Q: A tryptophan sits in a loop at the binding site, near several acidic side chains. It belongs to the target, a TerB-C domain-containing protein from unclassified Lachnospiraceae.

Target sequence: MDEKTKLKKVMDLIDKLAEPDDSDDIARLELEIREITGKSDLSANECKEYWGWTSLEELAKRFLLPTPQAQGLSDEELAIIVEKIANVEYSESEMDYQLDVLAKETGLINVSDYIFYPNLIGLELNADVQEIIDKILADRMR

Starting minibinder: MFRLPGRRRRDEKKALIAINFLFERARRAHRAGLIDDEEFRELAREVENVDVNSFEEMQKLYQRLREALNR

How does the binder meet this site?

A: Through its first and third helices. All structures and effects on binding here are computed, not measured. Each step alters the binder's parent sequence, the best design so far.

Q: What does arginine 66 to glutamine do?

A: It is predicted to diminish binding sharply. In the third helix, Arg66 packs against the target's Asp113 and forms a salt bridge with it. Neutral glutamine cannot supply that charge pairing, and no reliable pose emerges.

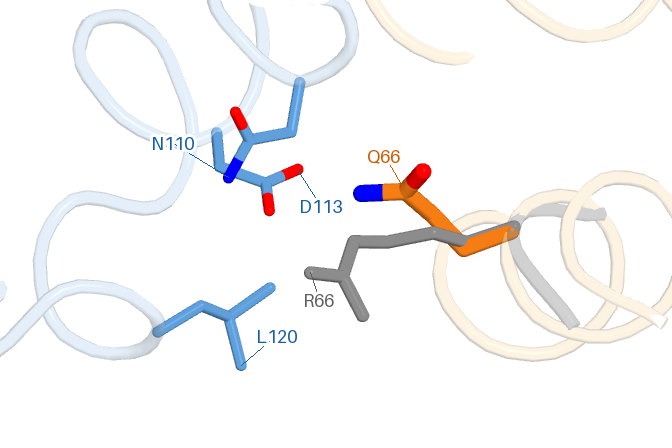
Arginine 66 to glutamine, overlaid on the parent's pose near Asp113, with the old side chain gray, the new one orange and target residues blue. Dashes in these pictures mark polar contacts in a single prediction; only those that persist from model to model count as bonds in the text.

Q: And arginine 66 to aspartate?

A: Again, a large predicted loss. The placement is uncertain, but a negative charge would probably repel the target's Asp113.

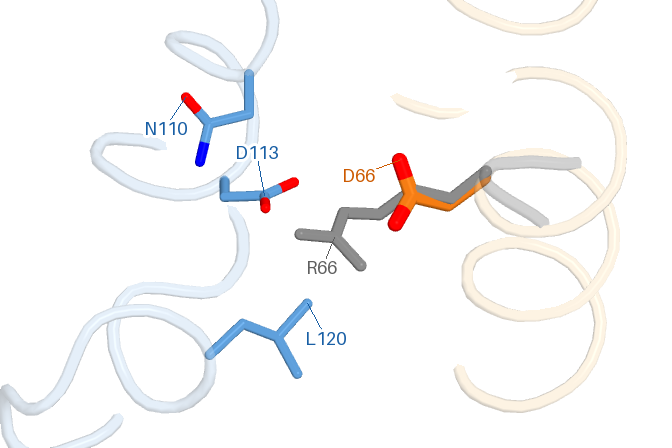
Arginine 66 to aspartate, overlaid on the parent's pose near the target's Asn110 and Asp113.

Q: How about tyrosine 62 to proline?

A: This replacement is predicted to diminish binding greatly. Tyr62 hydrogen-bonds to the target's Ser112 and Asp113 and packs against Asp113, Tyr117 and Leu120. Proline lacks both ring size and hydroxyl and may distort the third helix; no convincing complex remains.

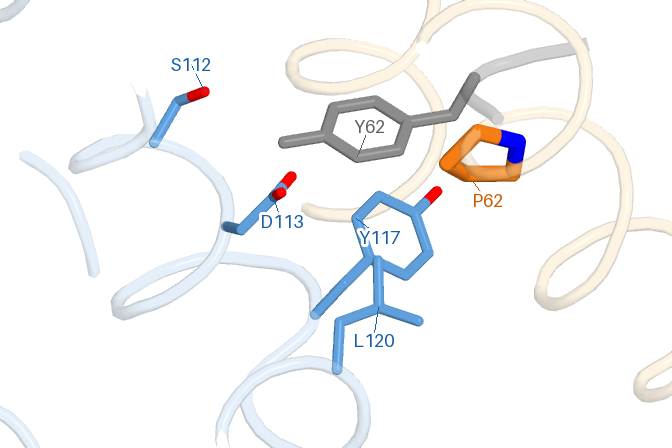
Tyrosine 62 to proline, with the target's Ser112, Asp113, Tyr117 and Leu120.

Q: What about phenylalanine 21, leucine 22 and arginine 27 each to tyrosine, with arginine 66 to isoleucine?

A: Together they are predicted to diminish binding severely, leaving the pose unresolved. In the parent's first helix, Phe21 rests on the target's Leu99, Asp100 and Ser112, Leu22 grazes Ser112, and Arg27 hydrogen-bonds to the backbone of Asn45 and Glu46. Losing the binder's Arg66 might suffice, but the effects cannot be separated.

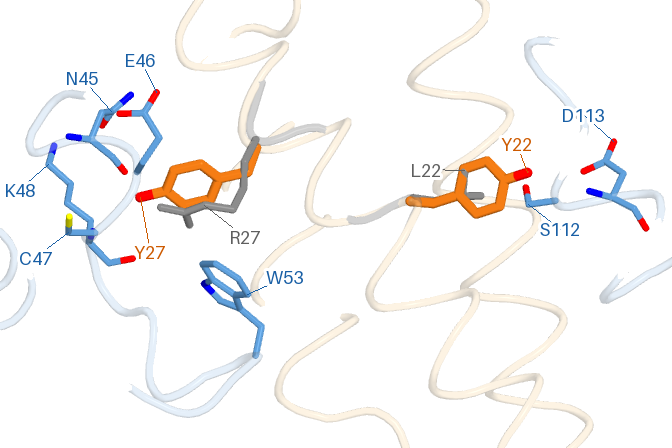
Arginine 27 and leucine 22 to tyrosine, overlaid on the parent's pose near the target's Glu46, Trp53 and Ser112.

Q: Isoleucine 17 to threonine?

A: That is predicted to boost binding, and it joins the parent sequence. Ile17 touches the target's Val88, Met95 and Phe116; the smaller threonine keeps the latter two. Elsewhere some packing is lost, but the binder's Lys14 gains a hydrogen bond to the target's Ile115 backbone, and its Gln59 one to the target's Asn119. Less bulk may let the helices settle differently.

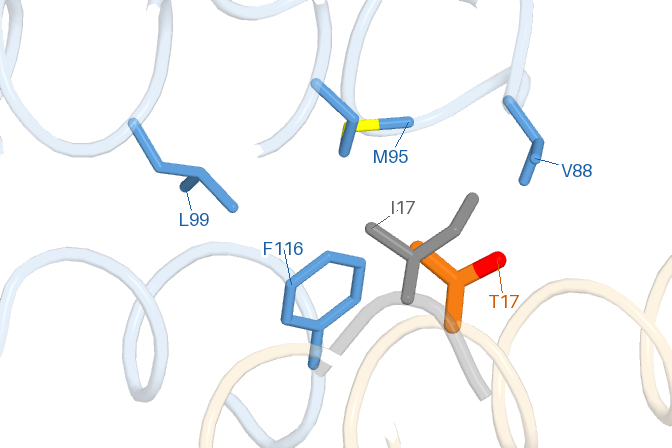
Isoleucine 17 to threonine, with the target's Val88, Met95 and Phe116.

Q: What happens with arginine 10 to leucine?

A: The prediction is a boost in binding, so Leu10 is carried forward. Arg10 hydrogen-bonds to the target's Asn87, whereas leucine packs against both Asn87 and Val88. Covering the nonpolar valine may be worth more than that bond.

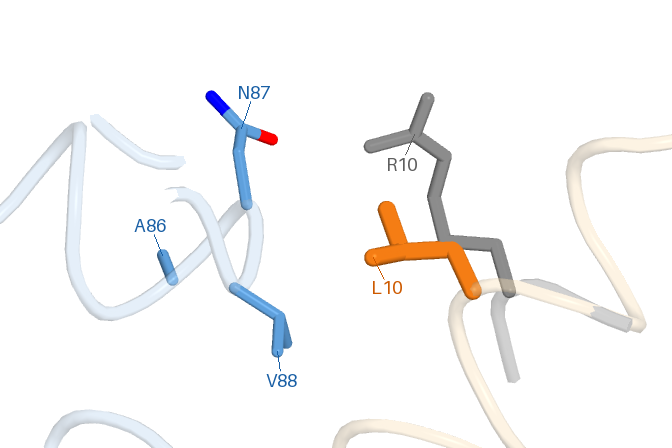
Arginine 10 to leucine, with the target's Asn87 and Val88.

Q: Take threonine 17 to glutamine, arginine 25 to tryptophan, arginine 28 to methionine and phenylalanine 55 to arginine.

A: The set is predicted to diminish binding heavily, with no dependable pose. Both parent arginines form salt bridges with the target's Asp96 and Asp100, which neutral residues cannot do. Thr17's packing is also at stake, as is Phe55's against the target's Tyr117 and Leu125, so no single cause stands out.

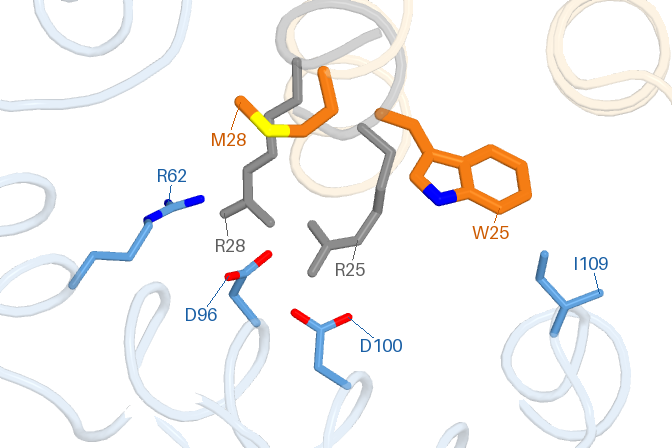
Arginine 28 to methionine and arginine 25 to tryptophan, overlaid on the parent's pose near the target's Asp96 and Asp100.

Q: What does glutamate 24 to arginine do?

A: Predicted binding stays about level, and the parent sequence stands. Glu24 pairs with the target's Arg62; arginine pairs with Glu92 and Asp96 instead, and both touch Trp53. With both charges within reach, the exchange seems roughly even.

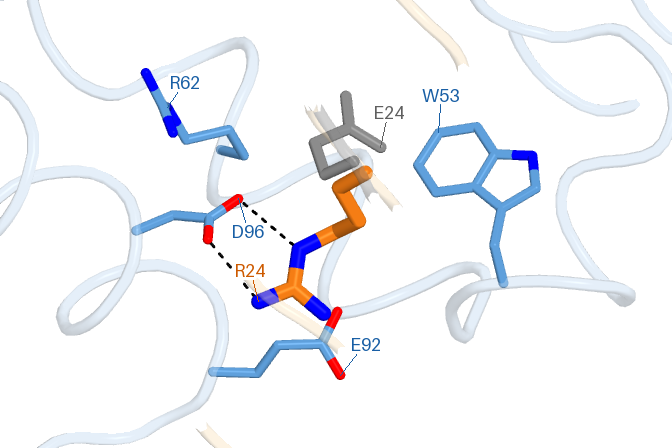
Glutamate 24 to arginine, with the target's Trp53, Arg62, Glu92 and Asp96.

Q: And threonine 17 to leucine, alanine 18 to methionine, arginine 25 to lysine and phenylalanine 55 to leucine?

A: This step is predicted to diminish binding markedly. Leu17 trades the target's Phe116 for Glu92, while Met18 touches Phe116 and adds Ser112. Lys25 keeps only the salt bridge to the target's Asp100, and Leu55 loses Tyr117 and only brushes Leu125. Any of these could contribute.

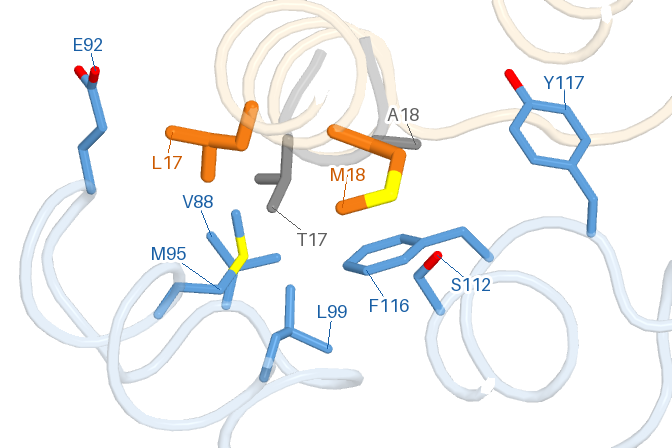
Threonine 17 to leucine and alanine 18 to methionine, with the target's Glu92, Met95, Ser112 and Phe116.

Q: What about arginine 25 to lysine alone?

A: It is predicted to diminish binding steeply, despite keeping the charge, and the pose becomes uncertain. Arginine's broad guanidinium group may span the target's Asp96 and Asp100 better than lysine's single amine.

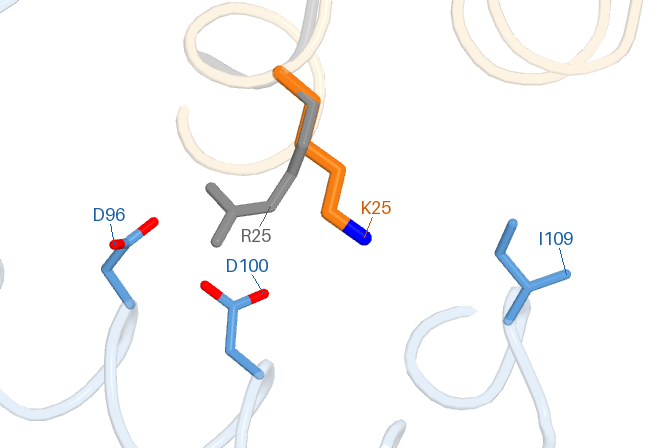
Arginine 25 to lysine, overlaid on the parent's pose near the target's Asp96 and Asp100.

Q: Alanine 18 to valine?

A: A large drop in binding is predicted. Valine still touches the target's Phe116, but the binder's Thr17 loses that ring, and its Leu10 and Arg66 lose contacts with the target's Asn87 and Ser112, respectively. The branched side chain may push the helix out of place.

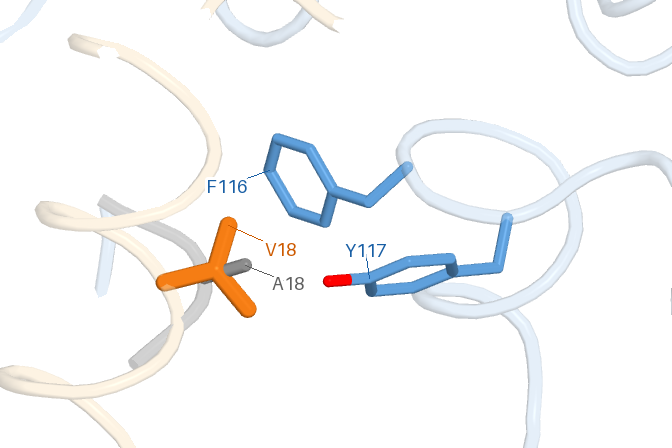
Alanine 18 to valine, with the target's Phe116 and Tyr117.

Q: How does tyrosine 62 to threonine fare?

A: It is predicted to diminish binding drastically, with no trustworthy placement. Threonine has a hydroxyl, but is probably too short to reach the target's Ser112 and Asp113 while covering Tyr117 and Leu120.

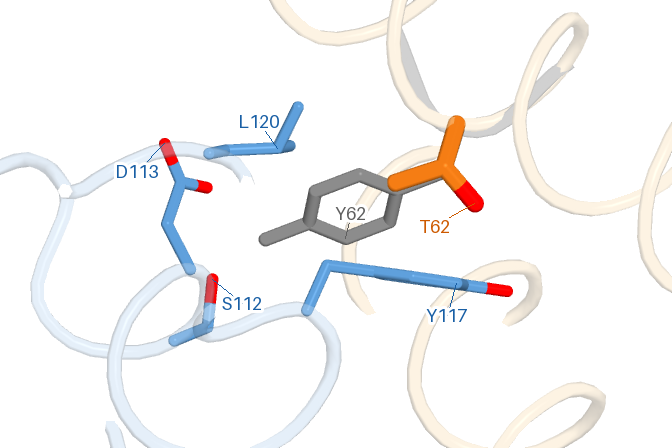
Tyrosine 62 to threonine, overlaid on the parent's pose near the target's Ser112, Asp113, Tyr117 and Leu120.

Q: And glutamine 63 to valine?

A: Binding is predicted to hold steady, so Gln63 stays. Either side chain rests against the target's Leu120, suggesting that this contact needs no polar group.

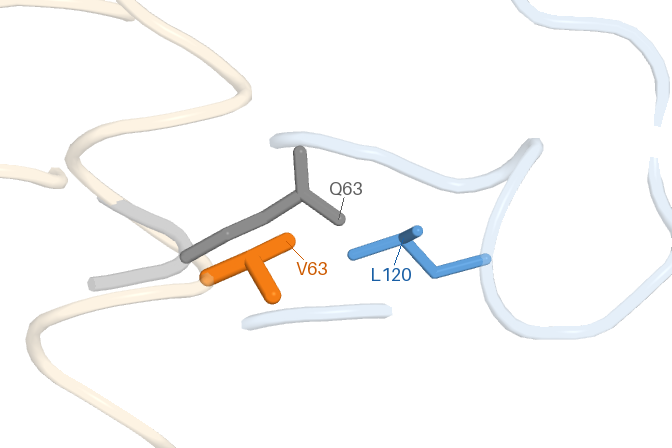
Glutamine 63 to valine, with the target's Leu120.

Q: What about phenylalanine 21 to serine?

A: This is predicted to diminish binding substantially. The ring packs against the target's Leu99 and Ser112, whereas serine only skims Asp96 and Leu99, probably leaving a gap.

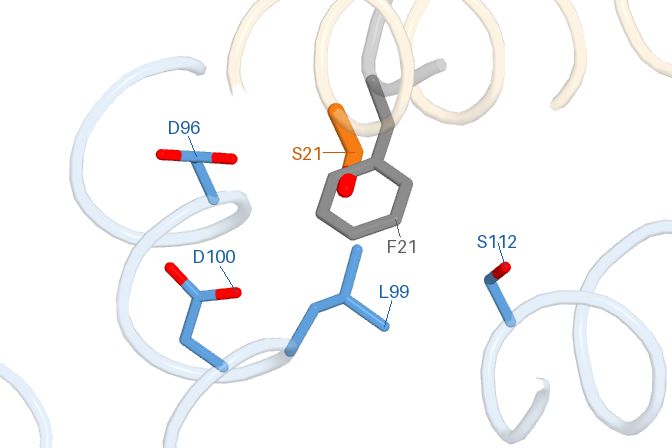
Phenylalanine 21 to serine, with the target's Asp96, Leu99 and Ser112.

Q: Consider isoleucine 19 to valine, phenylalanine 21 to tyrosine, glutamate 24 to arginine and arginine 64 to lysine.

A: The combination is predicted to boost binding and becomes the parent sequence. Tyr21 keeps the ring's packing, adds the target's Asp96 and hydrogen-bonds to Asp100. Arg24 again pairs with the target's Glu92 and Asp96, while binder positions 19 and 64 make no lasting contact before or after. Meanwhile, the binder's Arg25 loses both salt bridges and its Arg28 loses the one to the target's Asp96. Arg24 alone makes little difference, so Tyr21 is a plausible contributor, but nothing isolates it.

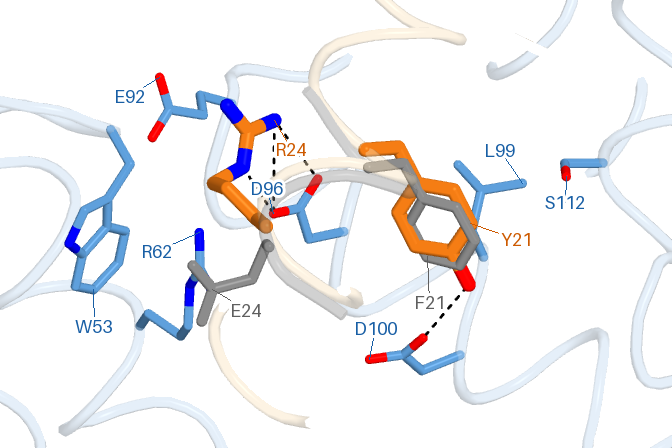
Phenylalanine 21 to tyrosine and glutamate 24 to arginine, with the target's Glu92, Asp96, Leu99 and Asp100.

Q: Alanine 44 to tyrosine?

A: Predicted binding is essentially unchanged, and the replacement is not kept. Ala44, in the second helix, has no consistent target contact. Tyrosine reaches the target's Gly52, apparently too peripheral a touch to matter.

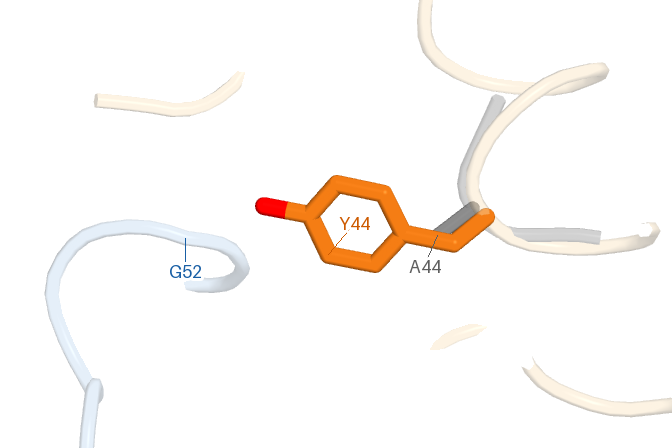
Alanine 44 to tyrosine, with the target's Gly52.

Q: Which design comes out best?

A: The one carrying Leu10, Thr17, Val19, Tyr21, Arg24 and Lys64. It has a confidently modelled interface and is predicted to bind far better than the starting design.

Its sequence: MFRLPGRRRLDEKKALTAVNYLFRRARRAHRAGLIDDEEFRELAREVENVDVNSFEEMQKLYQKLREALNR

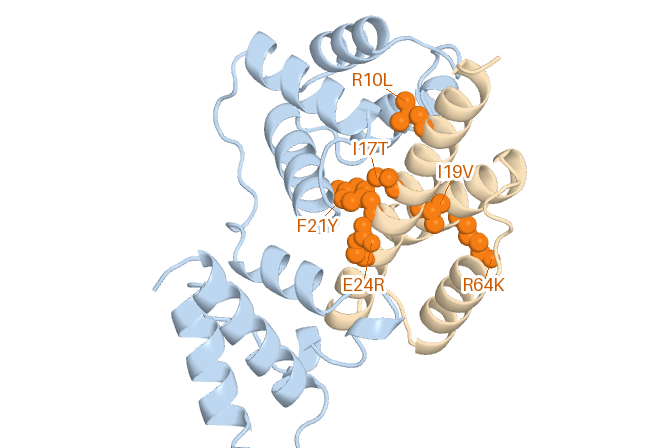
The final complex, with the target pale blue, the binder pale orange and side chains that differ from the start as orange spheres.

Q: What does this target want from a binder?

A: On the first helix, the predictions favor leucine at 10 against the target's Val88, compact residues at 17 and 18 against its Phe116, and an aromatic ring at 21 over its Leu99. They favor arginines facing the target's acidic Glu92, Asp96 and Asp100, though the pairings can shift. On the third helix, they favor Tyr62 for packing and hydrogen bonds around the target's Ser112 and Asp113, and Arg66 for a salt bridge to that aspartate. Binder positions 44 and 63 look tolerant. The predictions argue against valine at 18, lysine at 25, small residues at 21 or 62, and a neutral or negative side chain at 66.